Mutating a nanobody against a Myxococcota stress tolerance protein

The target is a NirD/YgiW/YdeI family stress tolerance protein from Myxococcota, or possibly one domain of it: MAKLRGTVRRSDLEGGTWQLETDQGERYQLTGKLDGARDGGKVELDGKVDRSAMSFQMTAPIFKVNKLKALP

The starting nanobody, numbered sequentially like the target, is: QVQLQESGGGLVQPGGSLRLSCAASGRISSASFKSWFRQAPGKEREFVAVARSSGGLTFYADSVQGRFTVSRDDAKNTVYLQMNSLKPEDTAVYYCAILDFRSGGPPSRYWGQGTQVTVSA

The two are predicted to dock like this:
């Protein structure tokens, strides 16, 4: 389990996905329990990196969210 | 543009060790994933290890967990792979790869040319 903090973005590319840009500037594709996410919202996420952090296609790694906490 | 150059490959006996280095020419942000992949003859290129953003977490393929250690030195623009307890199945070309999360726009992707690691009795 890991915690990530940052800003979520809704992307209409790839069929409407959520991404997280962490406070450090990393970007992750998000899956899992995303109830309460809103574009531009600051969040703290509990979850885990799904599989390896990178495919050989060098796409953004996936973070499977177990819990989303909206931040002020 | 950024170019990546691997070094440190070679021929080693089973149980031996090698340390791979990958030097980047050009600017890489601290918000980057620096990683190693490998490709054995007749197989697809596979993920080996990643050192996430400066001071961030590492992650390893199951087949190398406990034997390989990835590290990075951002001041030297370099990522390392320490390979211990090498086995013949580790024989492959090893590639350095960087995913750079520059501010604005899509991430930049860079690959090295690869360095051969051969583990034979």
């Amino acid at each position: 389990m890991a915690k990530l903090r940052g800003t979520v973005r809704r992307s209409d590319l790839e069929g409407g996905t959520w991404q997280l840009e962490t406070d450090q500037g990393e970007r992750y594709q998000l899956t899992g329990k995303l109830d309460g996410a809103r574009d531009g919202g600051k969040v703290e996420l509990d979850g885990k990196v799904d599989r390896s952090a990178m495919s050989f296609q060098m796409t953004a790694p996936i973070f499977k969210v177990n819990k989303l906490k909206a931040l002020p | 543009q950024v170019q990546l150059q691997e070094s440190g490959g070679g021929l080693v006996q089973p149980g031996g060790s090698l340390r791979l280095s990958c030097a980047a020419s050009g600017r890489i942000s601290s918000a980057s994933f620096k990683s190693w992949f490998r490709q054995a003859p007749g197989k697809e290129r596979e993920f080996v290890a990643v050192a996430r953003s400066s001071g961030g977490l590492t992650f390893y393929a199951d087949s190398v967990q406990g034997r390989f250690t990835v590290s990075r030195d951002d001041a030297k623009n370099t990522v390392y792979l320490q390979m211990n307890s090498l086995k013949p199945e580790d024989t492959a070309v090893y590639y350095c790869a960087i995913l750079d999360f520059r501010s604005g726009g899509p991430p930049s992707r860079y690959w090295g040319q690869g360095t051969q690691v051969t583990v034979s009795a």

All structures and binding effects here are evaluated in silico rather than measured.

The first mutant is R52S, in CDR2, where the arginine only grazes target E26, Y28 and V49. It is predicted to bind more tightly than the starting design. The serine makes little contact itself, but binder S54 gains a hydrogen bond to target T22, and binder L57 and F59 settle against target L4 and V49, respectively. Removing a long side chain probably lets the loop sit closer. R52S becomes the reference, the best design so far, on which further mutants are built.

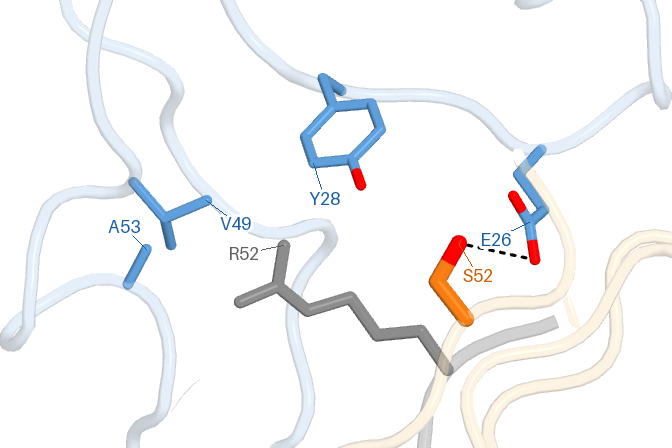
R52S near target E26, Y28, V49 and A53, with the old side chain gray, the new one orange and target residues blue. In every panel, a dashed line is a polar contact in that particular model; the text counts only contacts that most of the models share.

S54Q lengthens a CDR2 serine that hydrogen-bonds to target T22 and E26. Its predicted binding is indistinguishable from that of the reference, which stays. The glutamine gives up those bonds to lie against target Q24, and binder L57 leaves target L4. The new contact may offset the losses.

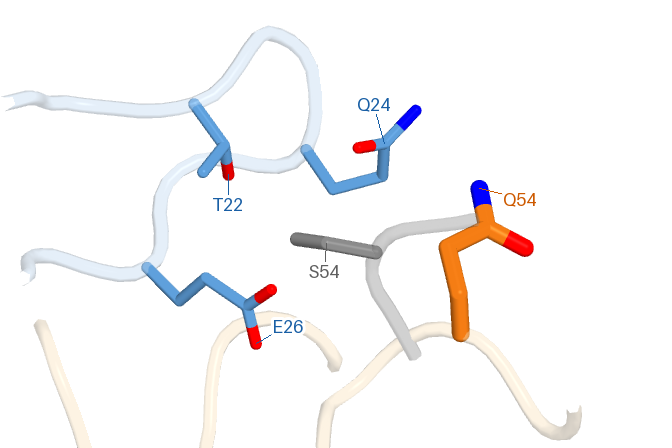
S54Q with target T22, Q24 and E26.

L99W enlarges a CDR3 leucine in light contact with target M58, T59 and A60. Predicted affinity declines, and the mutation is dropped. No reliable binding pose emerges, so the cause is uncertain, though tryptophan may be too bulky beside this target loop.

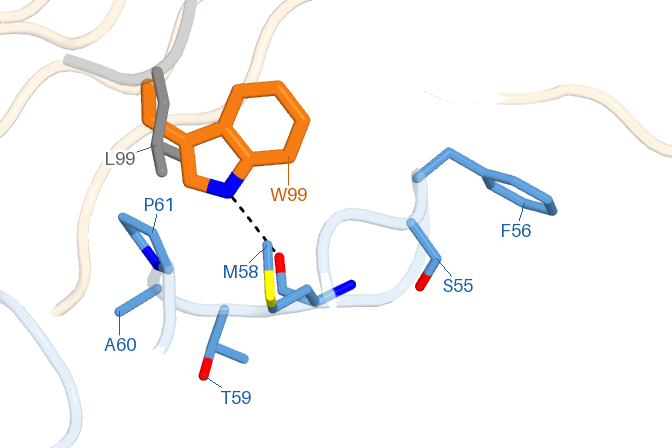
L99W with target S55, F56, M58, T59, A60 and P61.

F59W replaces a CDR2 phenylalanine resting on target V49. Once it is made, the modelled interaction strengthens. The tryptophan keeps V49 and also reaches target R51, M54 and P61, although binder F37 loses target M54 and binder L57 loses target L4. The broader ring probably covers this largely nonpolar patch more fully. F59W joins the reference.

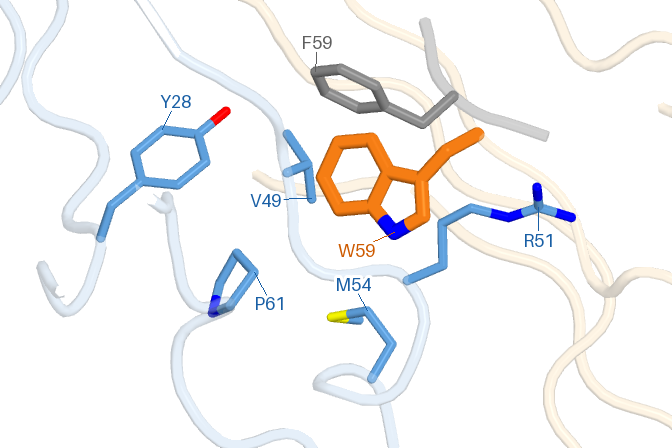
F59W with target Y28, V49, R51, M54 and P61.

S30Y puts an aromatic ring in CDR1, where the serine just brushes target E26. The mutation is predicted to be affinity-neutral and is not kept. The tyrosine leans on target Q24, but a contact with this polar loop residue apparently adds little.

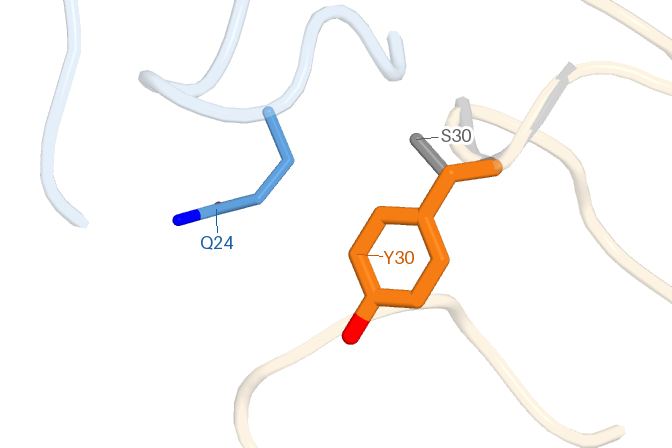
S30Y with target Q24.

S53A removes the hydroxyl from a CDR2 serine that hydrogen-bonds to target E26 through both side chain and backbone. This variant is expected to bind about as well as the reference, which is unchanged. Alanine retains the backbone bond. The hydroxyl seems dispensable, perhaps because water can satisfy the glutamate equally well.

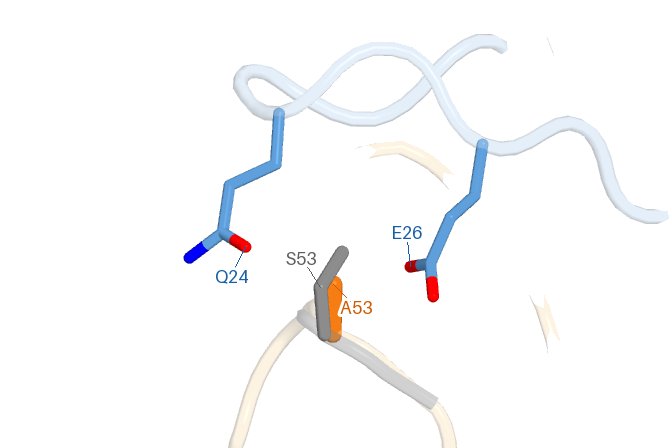
S53A with target Q24 and E26.

S52W+P106E alters two lightly engaged residues, the CDR2 serine near target E26 and Y28 and a CDR3 proline near target R27. The pair is predicted to bind far more loosely than the reference and is discarded. There is no dependable pose to inspect. Tryptophan could crowd CDR2, or losing the rigid proline could unsettle CDR3, and the two effects cannot be separated.

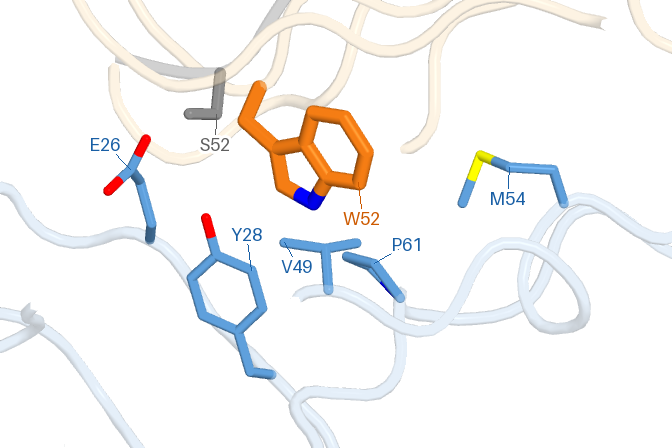
S52W with target E26, Y28, V49, M54 and P61.

L57F changes a CDR2 leucine that sits against target A2. Computed affinity falls, so the leucine stays. The phenylalanine touches both A2 and L4 of the target, but binder S54 loses its hold on target T22 and its backbone hydrogen bond to target E26. The ring may win its extra contact by displacing the rest of the loop.

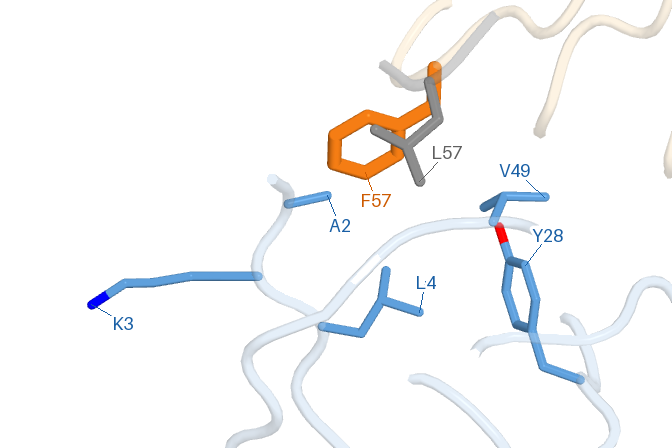
L57F with target A2, K3, L4, Y28 and V49.

S52L+W59F replaces the serine beside target E26 and Y28, along with the tryptophan spanning target V49, R51, M54 and P61. With both in place, the predicted interaction is severely weakened, and neither is kept. The leucine meets target Y28, the phenylalanine holds only V49, and binder S54 parts from target T22. Crowding at 52 and reduced coverage at 59 could both contribute.

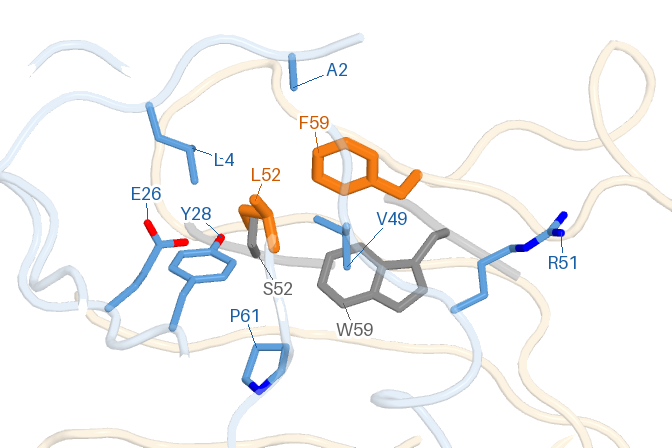
S52L and W59F with target A2, L4, E26, Y28, V49, R51 and P61.

S35Y+S54Q changes a CDR1 serine that skims target M58 and the CDR2 serine bonded to target T22 and E26. The combination is predicted to enhance affinity and becomes the reference. Y35 presses on target M58, Q54 again moves to target Q24, and binder W59 trades target P61 for Y28. Since S54Q alone was neutral in an earlier background, the tyrosine is the likelier source of the gain. Aromatic rings generally pair well with methionine's flexible, sulfur-containing side chain.

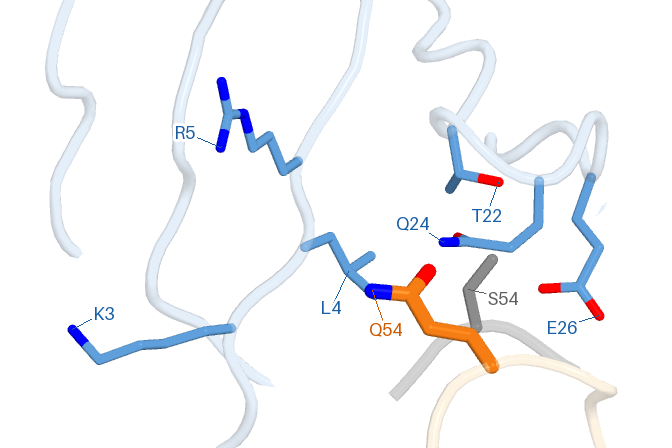
The S54Q mutation of S35Y+S54Q, with target K3, L4, R5, T22, Q24 and E26.

G55A adds a methyl group to a CDR2 glycine that has no consistent contact with the target. The variant is predicted to bind more tightly than the reference and replaces it. Alanine makes no lasting contact either, so the contacts do not explain the gain. It may help by restricting the flexibility of the loop.

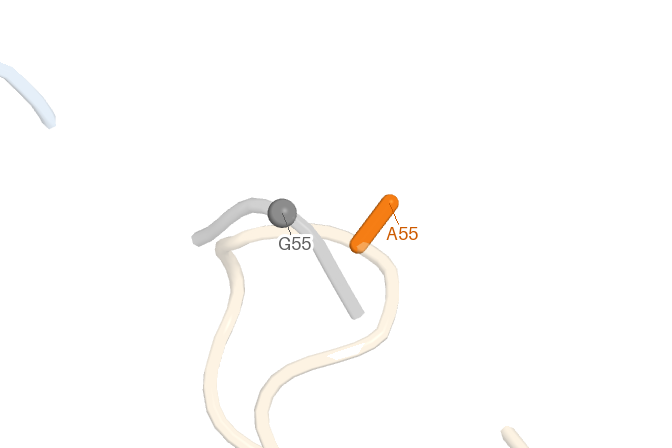
G55A, with no target residue close enough to be drawn.

Y110F takes the hydroxyl off a CDR3 tyrosine that has only a glancing contact with target M58. Computed binding is indistinguishable from that of the reference, and the tyrosine is retained. Phenylalanine is just as marginal to the interface, which suggests that the hydroxyl does little there.

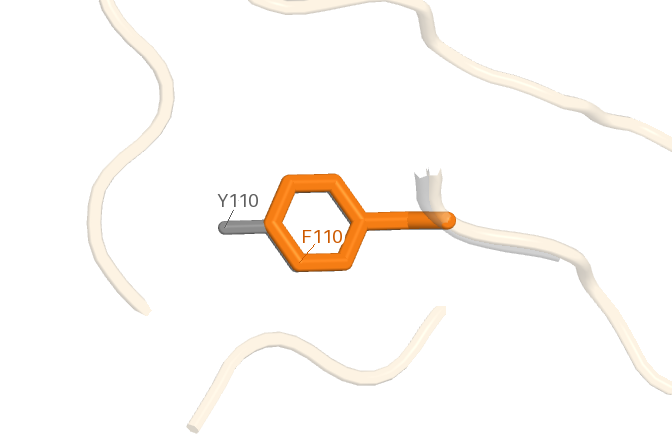
Y110F, with no target residue near enough to be shown.

W59F, now on its own, shrinks the tryptophan lying across target Y28, V49 and R51. Predicted affinity drops, and the tryptophan stays. The phenylalanine keeps V49 and R51 but misses Y28. Binder S53 gains packing against target E26, and binder Q65 a hydrogen bond to target R51, apparently without making up the difference. Comparisons in both directions now favor the larger ring.

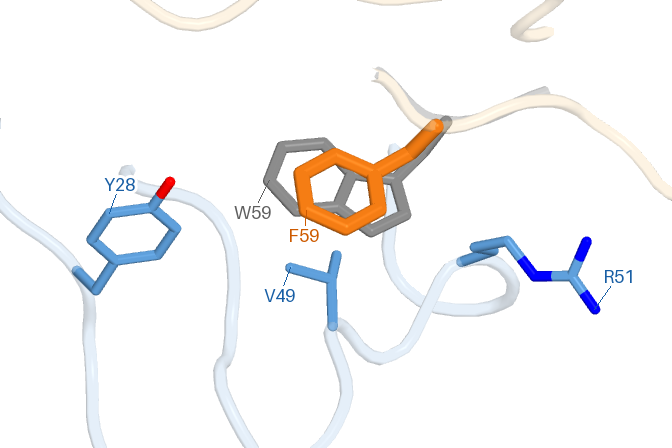
W59F with target Y28, V49 and R51.

L99A trims the CDR3 leucine, which in this reference lies firmly against target M58. Once it is made, the modelled interaction is greatly weakened, so it is not carried forward. Alanine still touches M58, and binder Q65 bonds to target R51. However, binder F101 shifts from target E26 toward M58 and T59, and binder G105 loses its backbone hydrogen bond to target R27. F101 may be filling the vacated space and pulling CDR3 out of position. With tryptophan also disfavored, this site seems to need a medium-sized side chain.

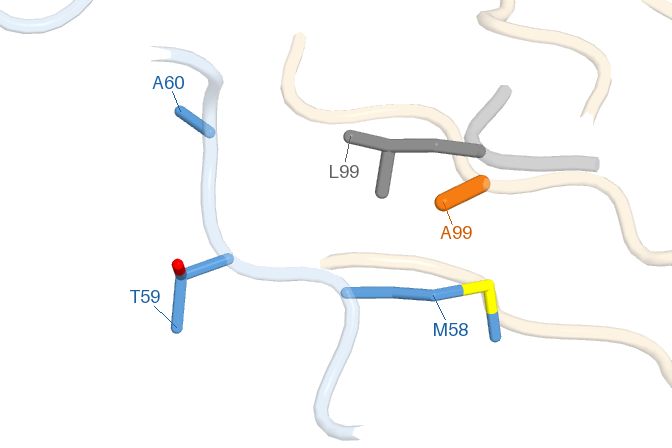
L99A with target M58, T59 and A60.

L57V shortens the CDR2 leucine, which now lightly touches target A2, L4 and Y28. The mutation is predicted to reduce affinity sharply and is set aside. Valine has no persistent contact with the target. The penalty is large for such faint contacts, so leucine may also support the shape of the loop, which neither a β-branched valine nor a bulkier phenylalanine would reproduce.

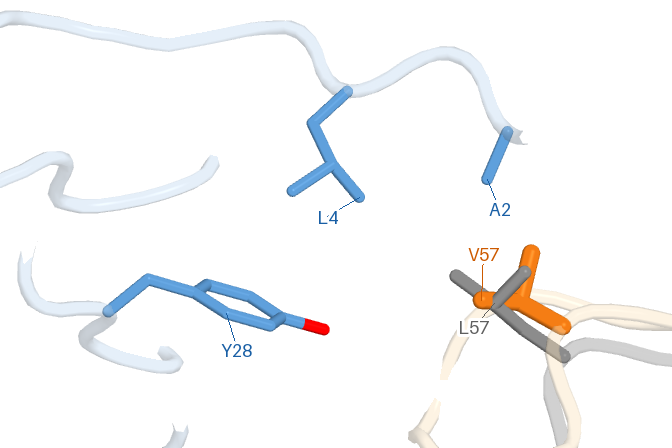
L57V with target A2, L4 and Y28.

F33V removes a CDR1 ring that rests on target E26, Y28 and P61. This variant is expected to bind far less tightly than the reference, which stands. Its pose cannot be assigned with confidence. A plausible reason is that valine is too short to bridge the target's E26–Y28 strand and the loop carrying P61.

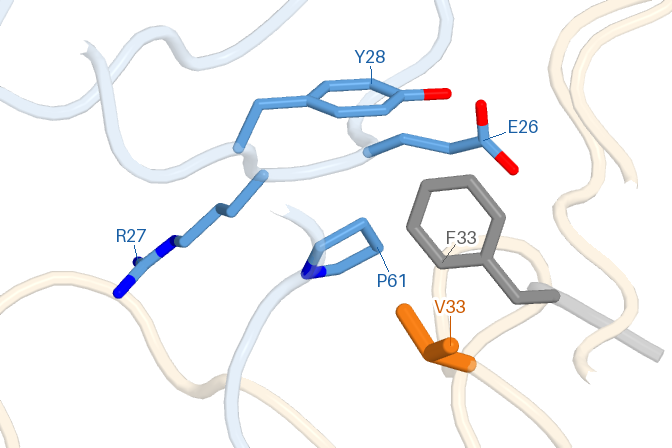
F33V with target E26, R27, Y28 and P61.

S52Y+G104W puts large rings in place of the CDR2 serine next to target E26 and Y28 and a CDR3 glycine that grazes target R27. Predicted binding is much looser than in the reference, and both mutations are dropped. No trustworthy pose is found, and either could be responsible. Still, every mutant that enlarges S52 fares much worse, in line with the earlier gain from removing arginine there.

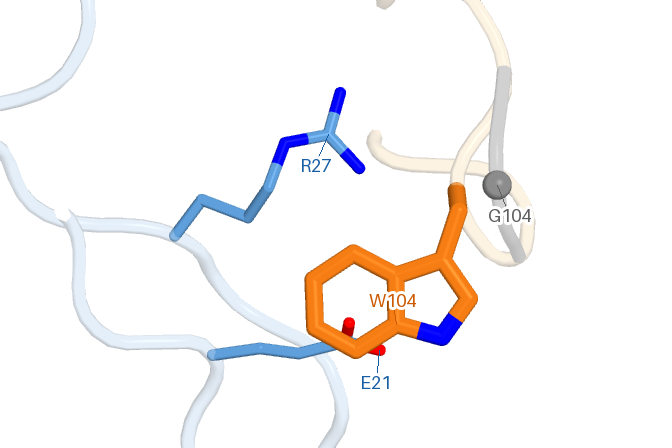
G104W near target E21 and R27, with the variant laid onto the earlier design's pose.

The best design overall is S35Y+R52S+S54Q+G55A+F59W. It is predicted to bind far better than the starting nanobody, and its interface is modelled with confidence. Its sequence is: QVQLQESGGGLVQPGGSLRLSCAASGRISSASFKYWFRQAPGKEREFVAVASSQAGLTWYADSVQGRFTVSRDDAKNTVYLQMNSLKPEDTAVYYCAILDFRSGGPPSRYWGQGTQVTVSA

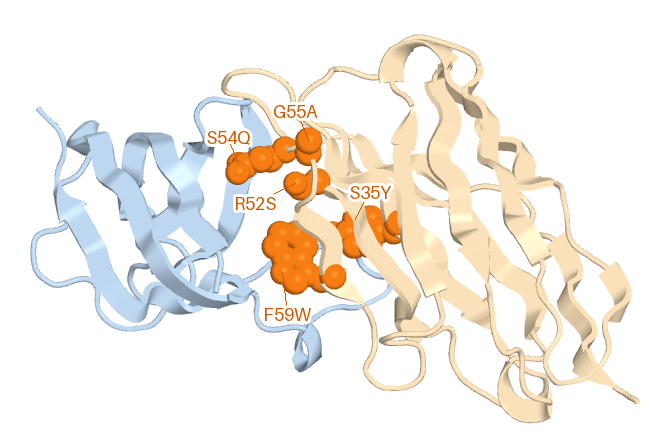
The final complex, with the target pale blue, the binder pale orange and the side chains that differ from the start as orange spheres.

The predictions favor a binder that encloses the target's M54–M58 loop in nonpolar and aromatic side chains. Binder Y35, F37, A97, L99 and W111 surround target M58, while binder R109 hydrogen-bonds to the backbone of target Q57 and M58. Binder F37, R45 and W111 meet target F56, and binder F47 covers target M54. Of the residues tested here, tyrosine appears to suit position 35, and leucine is preferred at 99.

On the neighboring strands, the predictions favor broad rings: binder F33 over target E26, Y28 and P61, and binder W59 over target Y28, V49 and R51. Binder F101 lies along target E26 and R27. Polar contacts complete the model, with the backbones of binder S53, G105 and Y60 bonding to target E26, R27 and R51, respectively, and binder D62 forming a salt bridge with R51. Many of these supporting residues were never mutated, so their importance is inferred from the structure alone.

Within CDR2, the predictions favor a small residue at 52, alanine over glycine at 55 and leucine at 57, while the substitutions tried at 30, 53, 54 and 110 make little difference on their own. They argue against shrinking F33 or W59, against moving L57 or L99 to either a larger or a smaller side chain, and probably against bulk at 52, although that was only reintroduced alongside other mutations.